Mutating a minibinder against UPF0311 protein HPF_05230

How does a small protein grip a surface where greasy side chains lie among charged ones? Covering a leucine or isoleucine is generally favorable, but covering an arginine, lysine or glutamate strips away water, and that cost must be repaid with polar partners. This is the problem posed by the site on UPF0311 protein HPF_05230, from Pseudomonadota, which combines strands with neighboring loops.

Target sequence: MTNRSPAPTAPPAPEARLAWEAQVDIGERQSLGQGPRGERFIVPILGGRFEGPRLRGTVLPGGADRQLLRADGVKELDALYELQTDDGAVITVRNRVLIDESATPGRYARSVLQLSAPAGPHDWLNRRVFVGTLHSLRPARAAVCIRVYELA

Starting minibinder, 84 residues: GRLRFREGLAFDPSDPSPADVKTPEERRAYFEYYRRQVRRFETEEDARRFLEYQKRRYERQVGEPPSPLLDPTDEELRRLRRER

A model of the two together, with the target as the first chain:
């Protein structure tokens, strides 16, 4: 604590505050072929559940995770799907994950999320920035675990 | 469908990573999972290339030797590939 000269205009480092954890059931990955940025894939999102301190509910089926395998081995995931809260609100989630499989001690998987919540008790989600993590639930379950954090 | 081996397709984001392994039970499950993925490859040669890749990946990323579960005999490999 040696420098007190400047006005403290910088915000503090953000904290990661858990918003929810989701178990997202997935279908079979299908190649969409080689394109100009690399090979693309699609994975159906089949359902699941999510739970957090302020909201919980289900993952609606019908979404998909569209993926790109870059020439450098980095994977870019772009998942688009809906959650339904126990009180009936439907939240659209776009989750863009960057995956570095060469990292130590293993996969680096971090994401940025865009959320759209309807007017009502969950609309605070429209006014915050969210990041996330991904890890596999295999072999026990054909699913991934997504943890979503508010940058508070 | 059945696959040719390519390093970029050796696993996908829903497959376990070495970072997910915390306990001896999880370690065994991790290696048993990858051992069983050999059934996805078109040929025994591709299945062997896949297993060699997974051994090198684990050793590189964790700094420890992989399980002998990734070293099946030829007969064991054929059996694993027929189990679907």
């Amino acid at each position: 604590m040696t420098n007190r000269s400047p006005a403290p205009t910088a915000p503090p480092a953000p904290e990661a505050r858990l918003a929810w954890e989701a178990q997202v059931d997935i279908g079979e990955r299908q190649s969409l072929g080689q394109g100009p940025r690399g090979e693309r894939f699609i994975v159906p999102i089949l359902g699941g559940r999510f739970e957090g301190p302020r909201l919980r509910g289900t993952v609606l089926p019908g979404g998909a995770d569209r993926q790109l395998l870059r020439a450098d081995g980095v994977k870019e995931l772009d998942a688009l799907y809906e959650l339904q809260t126990d009180d009936g609100a439907v939240i659209t989630v776009r989750n863009r994950v960057l995956i570095d499989e060469s990292a130590t001690p293993g996969r680096y998987a971090r994401s940025v999320l865009q959320l759209s919540a309807p007017a009502g008790p969950h609309d605070w989600l429209n006014r915050r920035v969210f990041v996330g993590t991904l890890h596999s639930l295999r072999p026990a379950r054909a699913a991934v675990c997504i943890r979503v954090y508010e940058l508070a | 469908g059945r696959l040719r081996f390519r390093e970029g397709l050796a696993f996908d984001p829903s497959d376990p990573s070495p970072a997910d392994v915390k306990t001896p039970e999880e370690r065994r499950a991790y290696f048993e999972y990858y051992r069983r993925q050999v059934r996805r490859f078109e040929t025994e040669e591709d299945a062997r290339r896949f297993l060699e890749y997974q051994k090198r990946r684990y050793e590189r990323q964790v700094g420890e030797p992989p399980s002998p579960l990734l070293d099946p005999t030829d007969e064991e490999l054929r059996r694993l590939r027929r189990e679907r």

The binder meets the target mainly through a loop near its N-terminus, with further contacts from two helices. Each variant is compared with the reference, meaning the best design so far. All structures and binding outcomes here come from computation, and none has been measured.

1. With lysine in place of Arg57, in the binder's second helix, the predicted hold on the target tightens. Arginine forms a salt bridge with target Glu101 but sits close to the like charge of target Arg107. Lysine keeps the bridge, packs against Glu101 and avoids that close approach, so relief of repulsion is a plausible reason. Binder Phe11 and Asp20 also gain contacts. This variant becomes the reference.

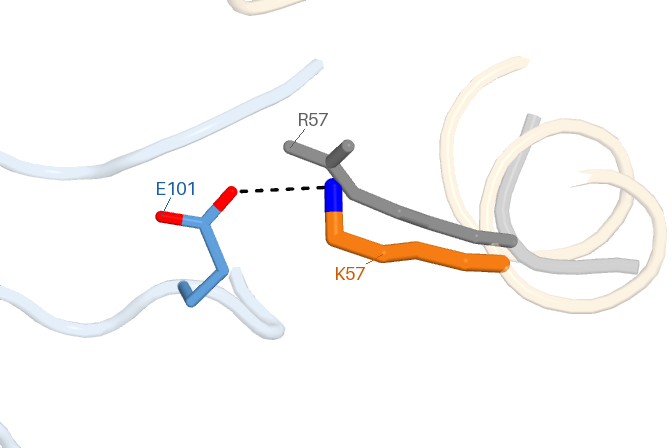
Lysine in place of Arg57 beside target Glu101, with the old side chain gray, the new one orange and target residues blue. These views use one predicted model apiece and draw its polar contacts as dashes; only those that persist from model to model count as bonds in the text.

2. Glutamate in place of Phe11, in the binder's loop, makes for a better predicted binder. Phenylalanine lies against two charged target residues, Lys75 and Glu101. Glutamate retains the backbone hydrogen bond to Lys75 and adds a salt bridge to it. That pairing seems to outweigh the nearby negative charge of Glu101 and the loss of a bridge between binder Asp12 and target Arg29. The mutation is carried forward.

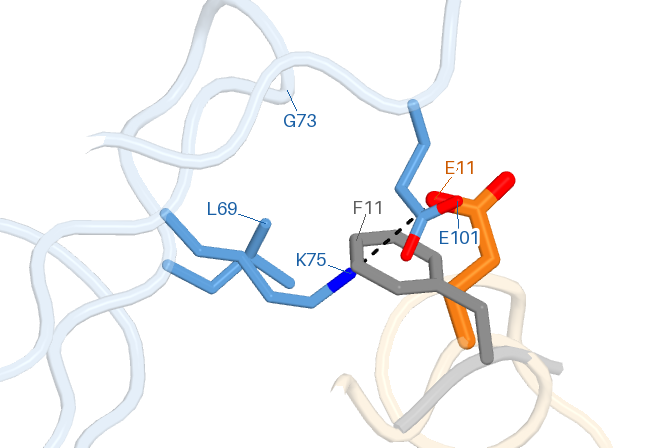
Glutamate in place of Phe11, with target Leu69, Gly73, Lys75 and Glu101.

3. Tryptophan in place of Pro13 renders the binder far less sticky toward the target in the model. This loop proline nestles against target Gln67, Lys75, Leu77 and Ile99. Tryptophan reaches further, to Ile26, Leu134 and Val144, and hydrogen-bonds to Asp65, so the new contacts do not explain the decline. Proline restricts backbone motion, and losing that stiffness may cost more than the extra packing returns. The reference stands.

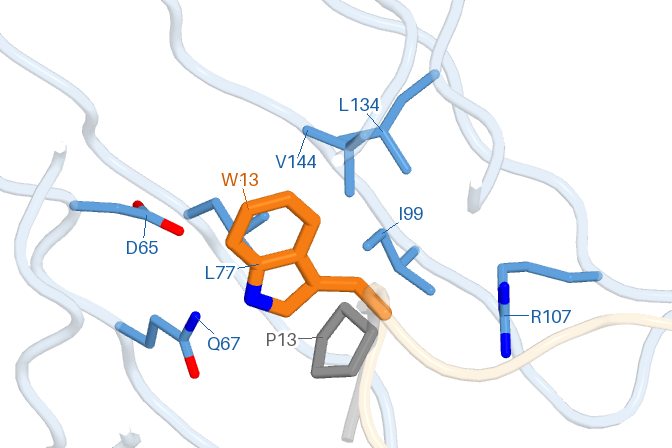
Tryptophan in place of Pro13, with target Asp65, Gln67, Leu77, Ile99, Leu134 and Val144.

4. With alanine in place of Val62, the computed affinity is about the same as that of the reference. Either side chain only grazes target Pro105 from the second helix, so trimming it probably removes little of value. Valine stays.

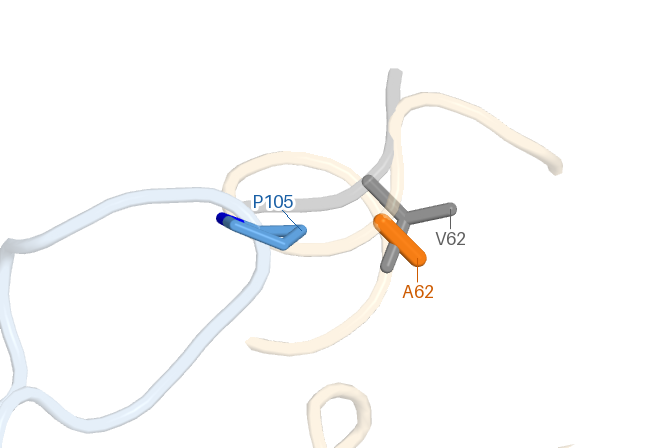
Alanine in place of Val62, near target Pro105.

5. With histidine in place of Arg6, the modelled complex seems about as tightly bound. In this loop position, arginine forms a salt bridge with target Glu39, whereas histidine hydrogen-bonds to it and rests against it. A polar partner for the carboxylate apparently suffices, even without a full charge. The mutation is not kept.

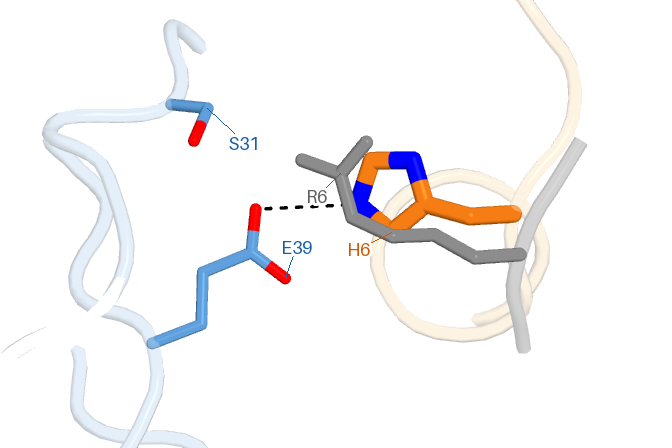
Histidine in place of Arg6, with target Ser31 and Glu39.

6. The predicted effect of isoleucine in place of Pro16 is a large reduction in binding. The proline packs against target Arg138. The variant cannot be placed on the target reliably, so its contacts are unknown, though the loop may depend on this ring for its shape. The reference is unchanged.

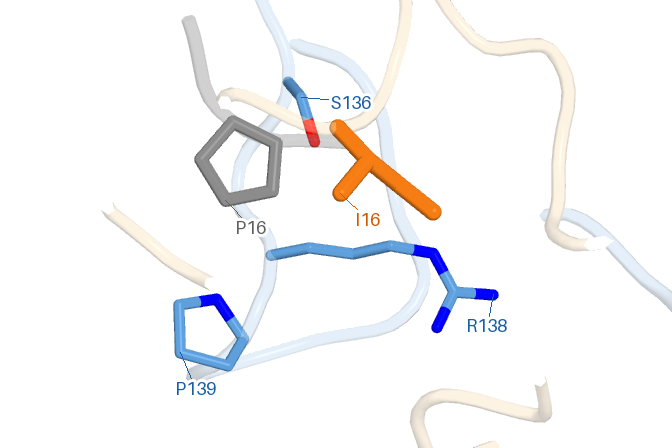
Isoleucine in place of Pro16, with target Ser136, Arg138 and Pro139.

7. With leucine in place of Ala19, the binder's computed hold loosens. Alanine sits against target Gly106, while leucine contacts Pro105 instead. Despite gains elsewhere in the loop, binder Ser17 loses its packing and hydrogen bond with target Arg107, and binder Asp20 leaves target His135. The larger hydrophobic group seems to unsettle its neighbors, and alanine is retained.

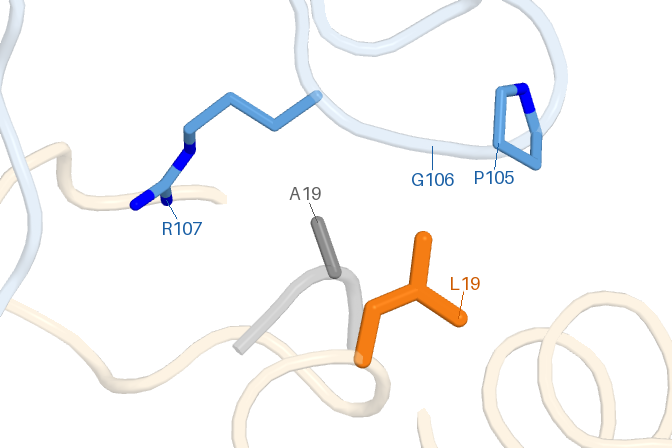
Leucine in place of Ala19, with target Pro105, Gly106 and Arg107.

8. Asparagine in place of Ala19 makes for an essentially unchanged binder in the prediction. It preserves the contact with target Gly106 and adds a hydrogen bond to the backbone of Arg107. The position can therefore accept something larger than alanine, although the new bond may only repay the cost of taking the amide out of water. The reference stays as it is.

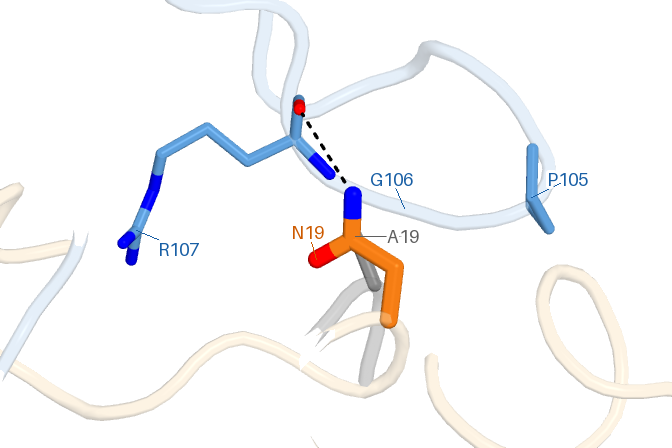
Asparagine in place of Ala19, with target Pro105, Gly106 and Arg107.

9. Serine in place of Gly8 renders the modelled binder stickier toward the target. Glycine offers a backbone hydrogen bond to target Arg29. Serine keeps it and adds a hydrogen bond to target Glu39, for which a small hydroxyl is a natural partner. Replacing glycine may also make the loop less floppy. This variant is the new reference.

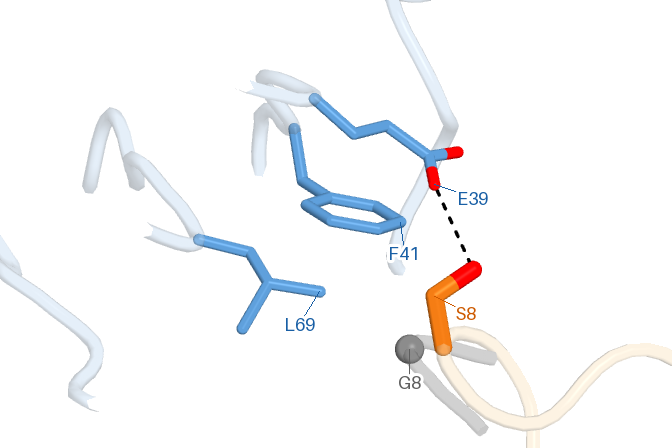
Serine in place of Gly8, with target Glu39, Phe41 and Leu69.

10. With glutamate in place of Pro13, the expected affinity is lower than that of the reference. The newcomer hydrogen-bonds to target Gln67 and forms a salt bridge with Lys75, but binder Glu11 loses its own bridge to that lysine. The new charge also lies near target Asp65 and among the hydrophobic Leu77, Ile99 and Leu134. Those surroundings, and the missing proline ring, probably account for the decline. Proline stays.

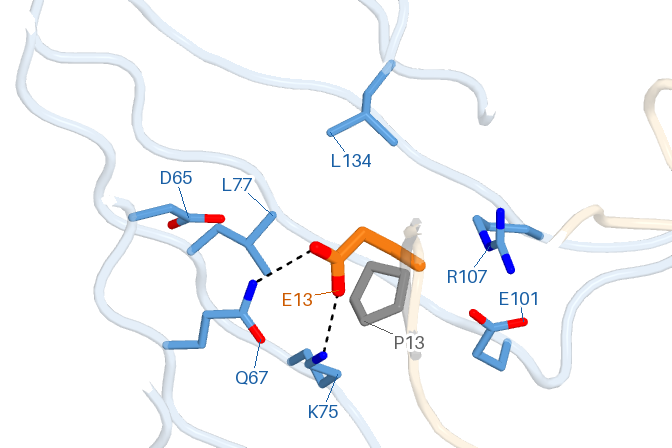
Glutamate in place of Pro13, with target Asp65, Gln67, Lys75, Leu77 and Leu134.

11. With methionine in place of Glu11, the predicted complex seems far more loosely bound. Methionine packs against target Leu69, Gly73 and Glu101 and keeps the backbone hydrogen bond to Lys75, but it cannot form the salt bridge. Together with the earlier phenylalanine, this suggests that charge pairing is worth more here than hydrophobic contact. Glutamate is retained.

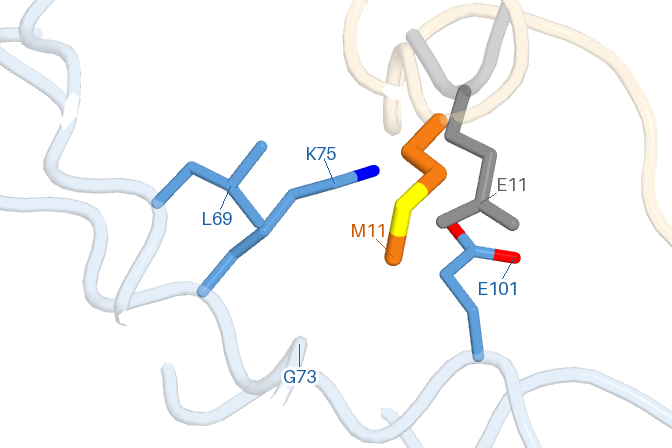
Methionine in place of Glu11, with target Leu69, Gly73, Lys75 and Glu101.

12. The computed effect of tyrosine in place of Arg6 is a reduction in binding. In the current reference, arginine hydrogen-bonds to target Ser31 as well as pairing with Glu39. Tyrosine hardly reaches either. Since histidine engages Glu39 and is tolerated, the likely fault is the loss of polar bonding altogether. Arginine stays.

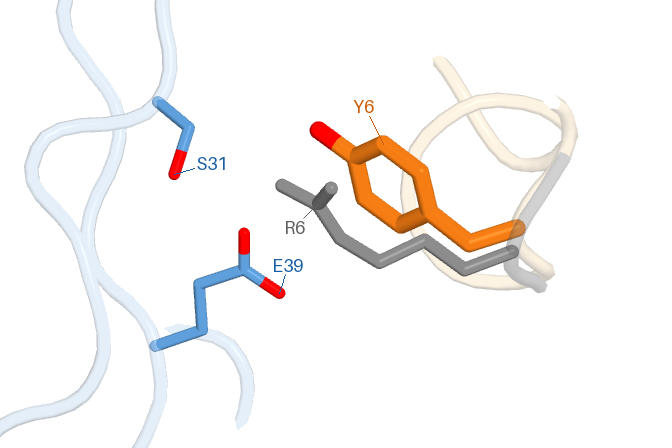
Tyrosine in place of Arg6, with target Ser31 and Glu39.

13. With leucine in place of Ala19, now in the design carrying Ser8, the predicted hold loosens. This time leucine keeps the contact with target Gly106, but binder Asp15 and Ser17 both lose their hydrogen bonds to target Arg107. The disruption of Ser17 is common to both leucine variants, which makes it a likely cause. The reference stands.

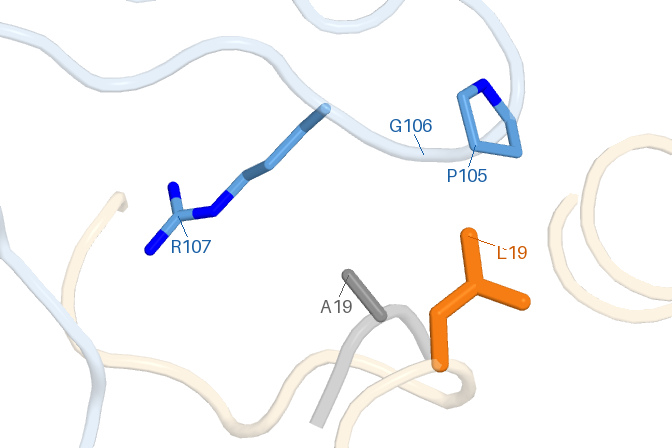
Leucine in place of Ala19, with target Pro105, Gly106 and Arg107.

14. Leucine in place of Asp12 makes for a far worse predicted binder. Both loop residues pack against target Arg29 and make a backbone hydrogen bond to Arg107, so their direct contacts leave the drop unexplained. However, binder Glu11 loses its salt bridge to target Lys75, and a greasy group may suit this positively charged area less well than an acid. The mutation is dropped.

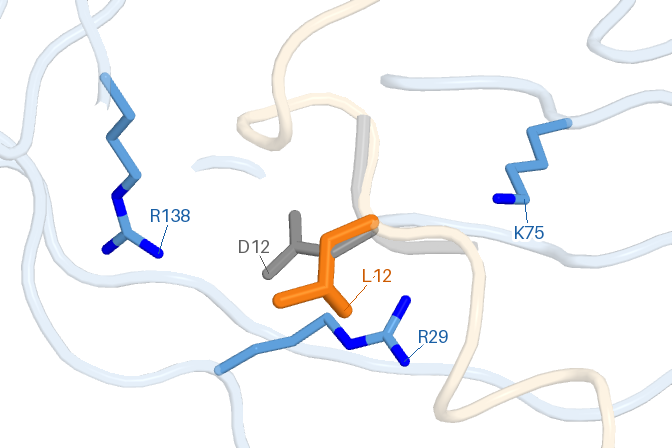
Leucine in place of Asp12, with target Arg29, Lys75 and Arg138.

15. Glycine in place of Asp15 renders the binder much less sticky in the calculation. Aspartate makes a backbone hydrogen bond to target Arg107, while glycine merely brushes Ser136 and Arg138. Binder Ser17 also loses its hydrogen bond to Arg107, and binder Pro13 slips off target Ile99. Glycine's flexibility probably lets this whole stretch of loop shift. Aspartate is retained.

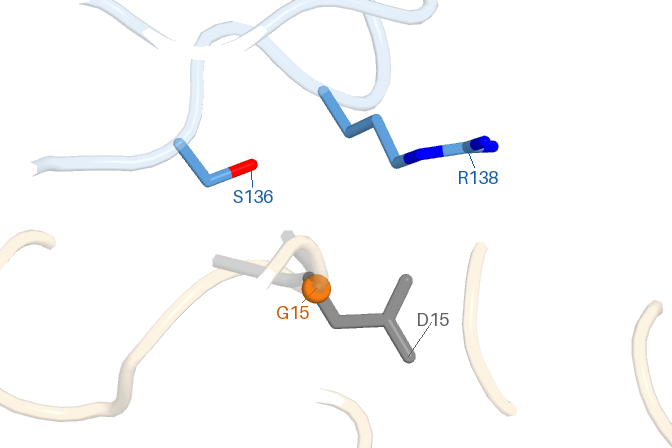
Glycine in place of Asp15, with target Ser136 and Arg138.

16. With tryptophan in place of Pro13, this time alongside Ser8, the modelled affinity is far lower than that of the reference. The indole hydrogen-bonds to target Asp65 and Gln67 and reaches Leu134 and Val144, but lacks proline's packing against Arg29 and Lys75. Again, a broad set of contacts apparently cannot replace a compact, rigid ring. The reference is unchanged.

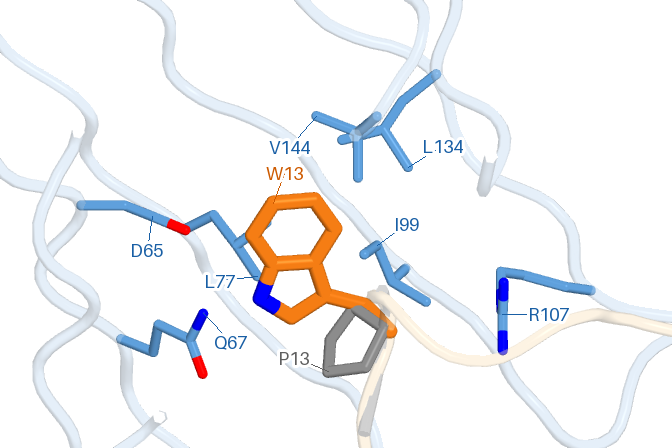
Tryptophan in place of Pro13, with target Asp65, Gln67, Leu77, Ile99, Leu134 and Val144.

The best design overall is variant 9, which combines lysine in place of Arg57, glutamate in place of Phe11 and serine in place of Gly8. It is predicted to bind far better than the starting design, and its interface is modelled with confidence.

Final sequence: GRLRFRESLAEDPSDPSPADVKTPEERRAYFEYYRRQVRRFETEEDARRFLEYQKRKYERQVGEPPSPLLDPTDEELRRLRRER

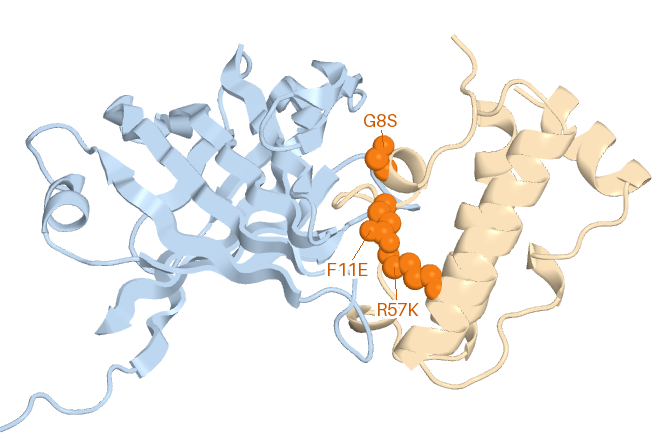
The whole final complex, with the target pale blue, the binder pale orange and the side chains that differ from the start as orange spheres.

Against this target, the predictions favor a well-shaped loop with matched polar partners. Binder position 13 does best with proline against target Leu77 and Ile99, and position 16 with proline against target Arg138. Binder Asp12, Pro13, Asp15 and Ser17 form hydrogen bonds with target Arg107, and both aspartates are worth preserving. Around this core, the models prefer an acid at position 11 for target Lys75, a small hydroxyl at 8 and arginine or histidine at 6 for target Glu39, and lysine at 57 for target Glu101. Position 19 accepts alanine or asparagine, and position 62 valine or alanine.

The predictions disfavor replacing either proline, putting glycine at 15 or tyrosine at 6, and placing bulky hydrophobic side chains at 11, 12 or 19. They reward mutations that satisfy a nearby target charge while leaving the loop's hold on Arg107 intact.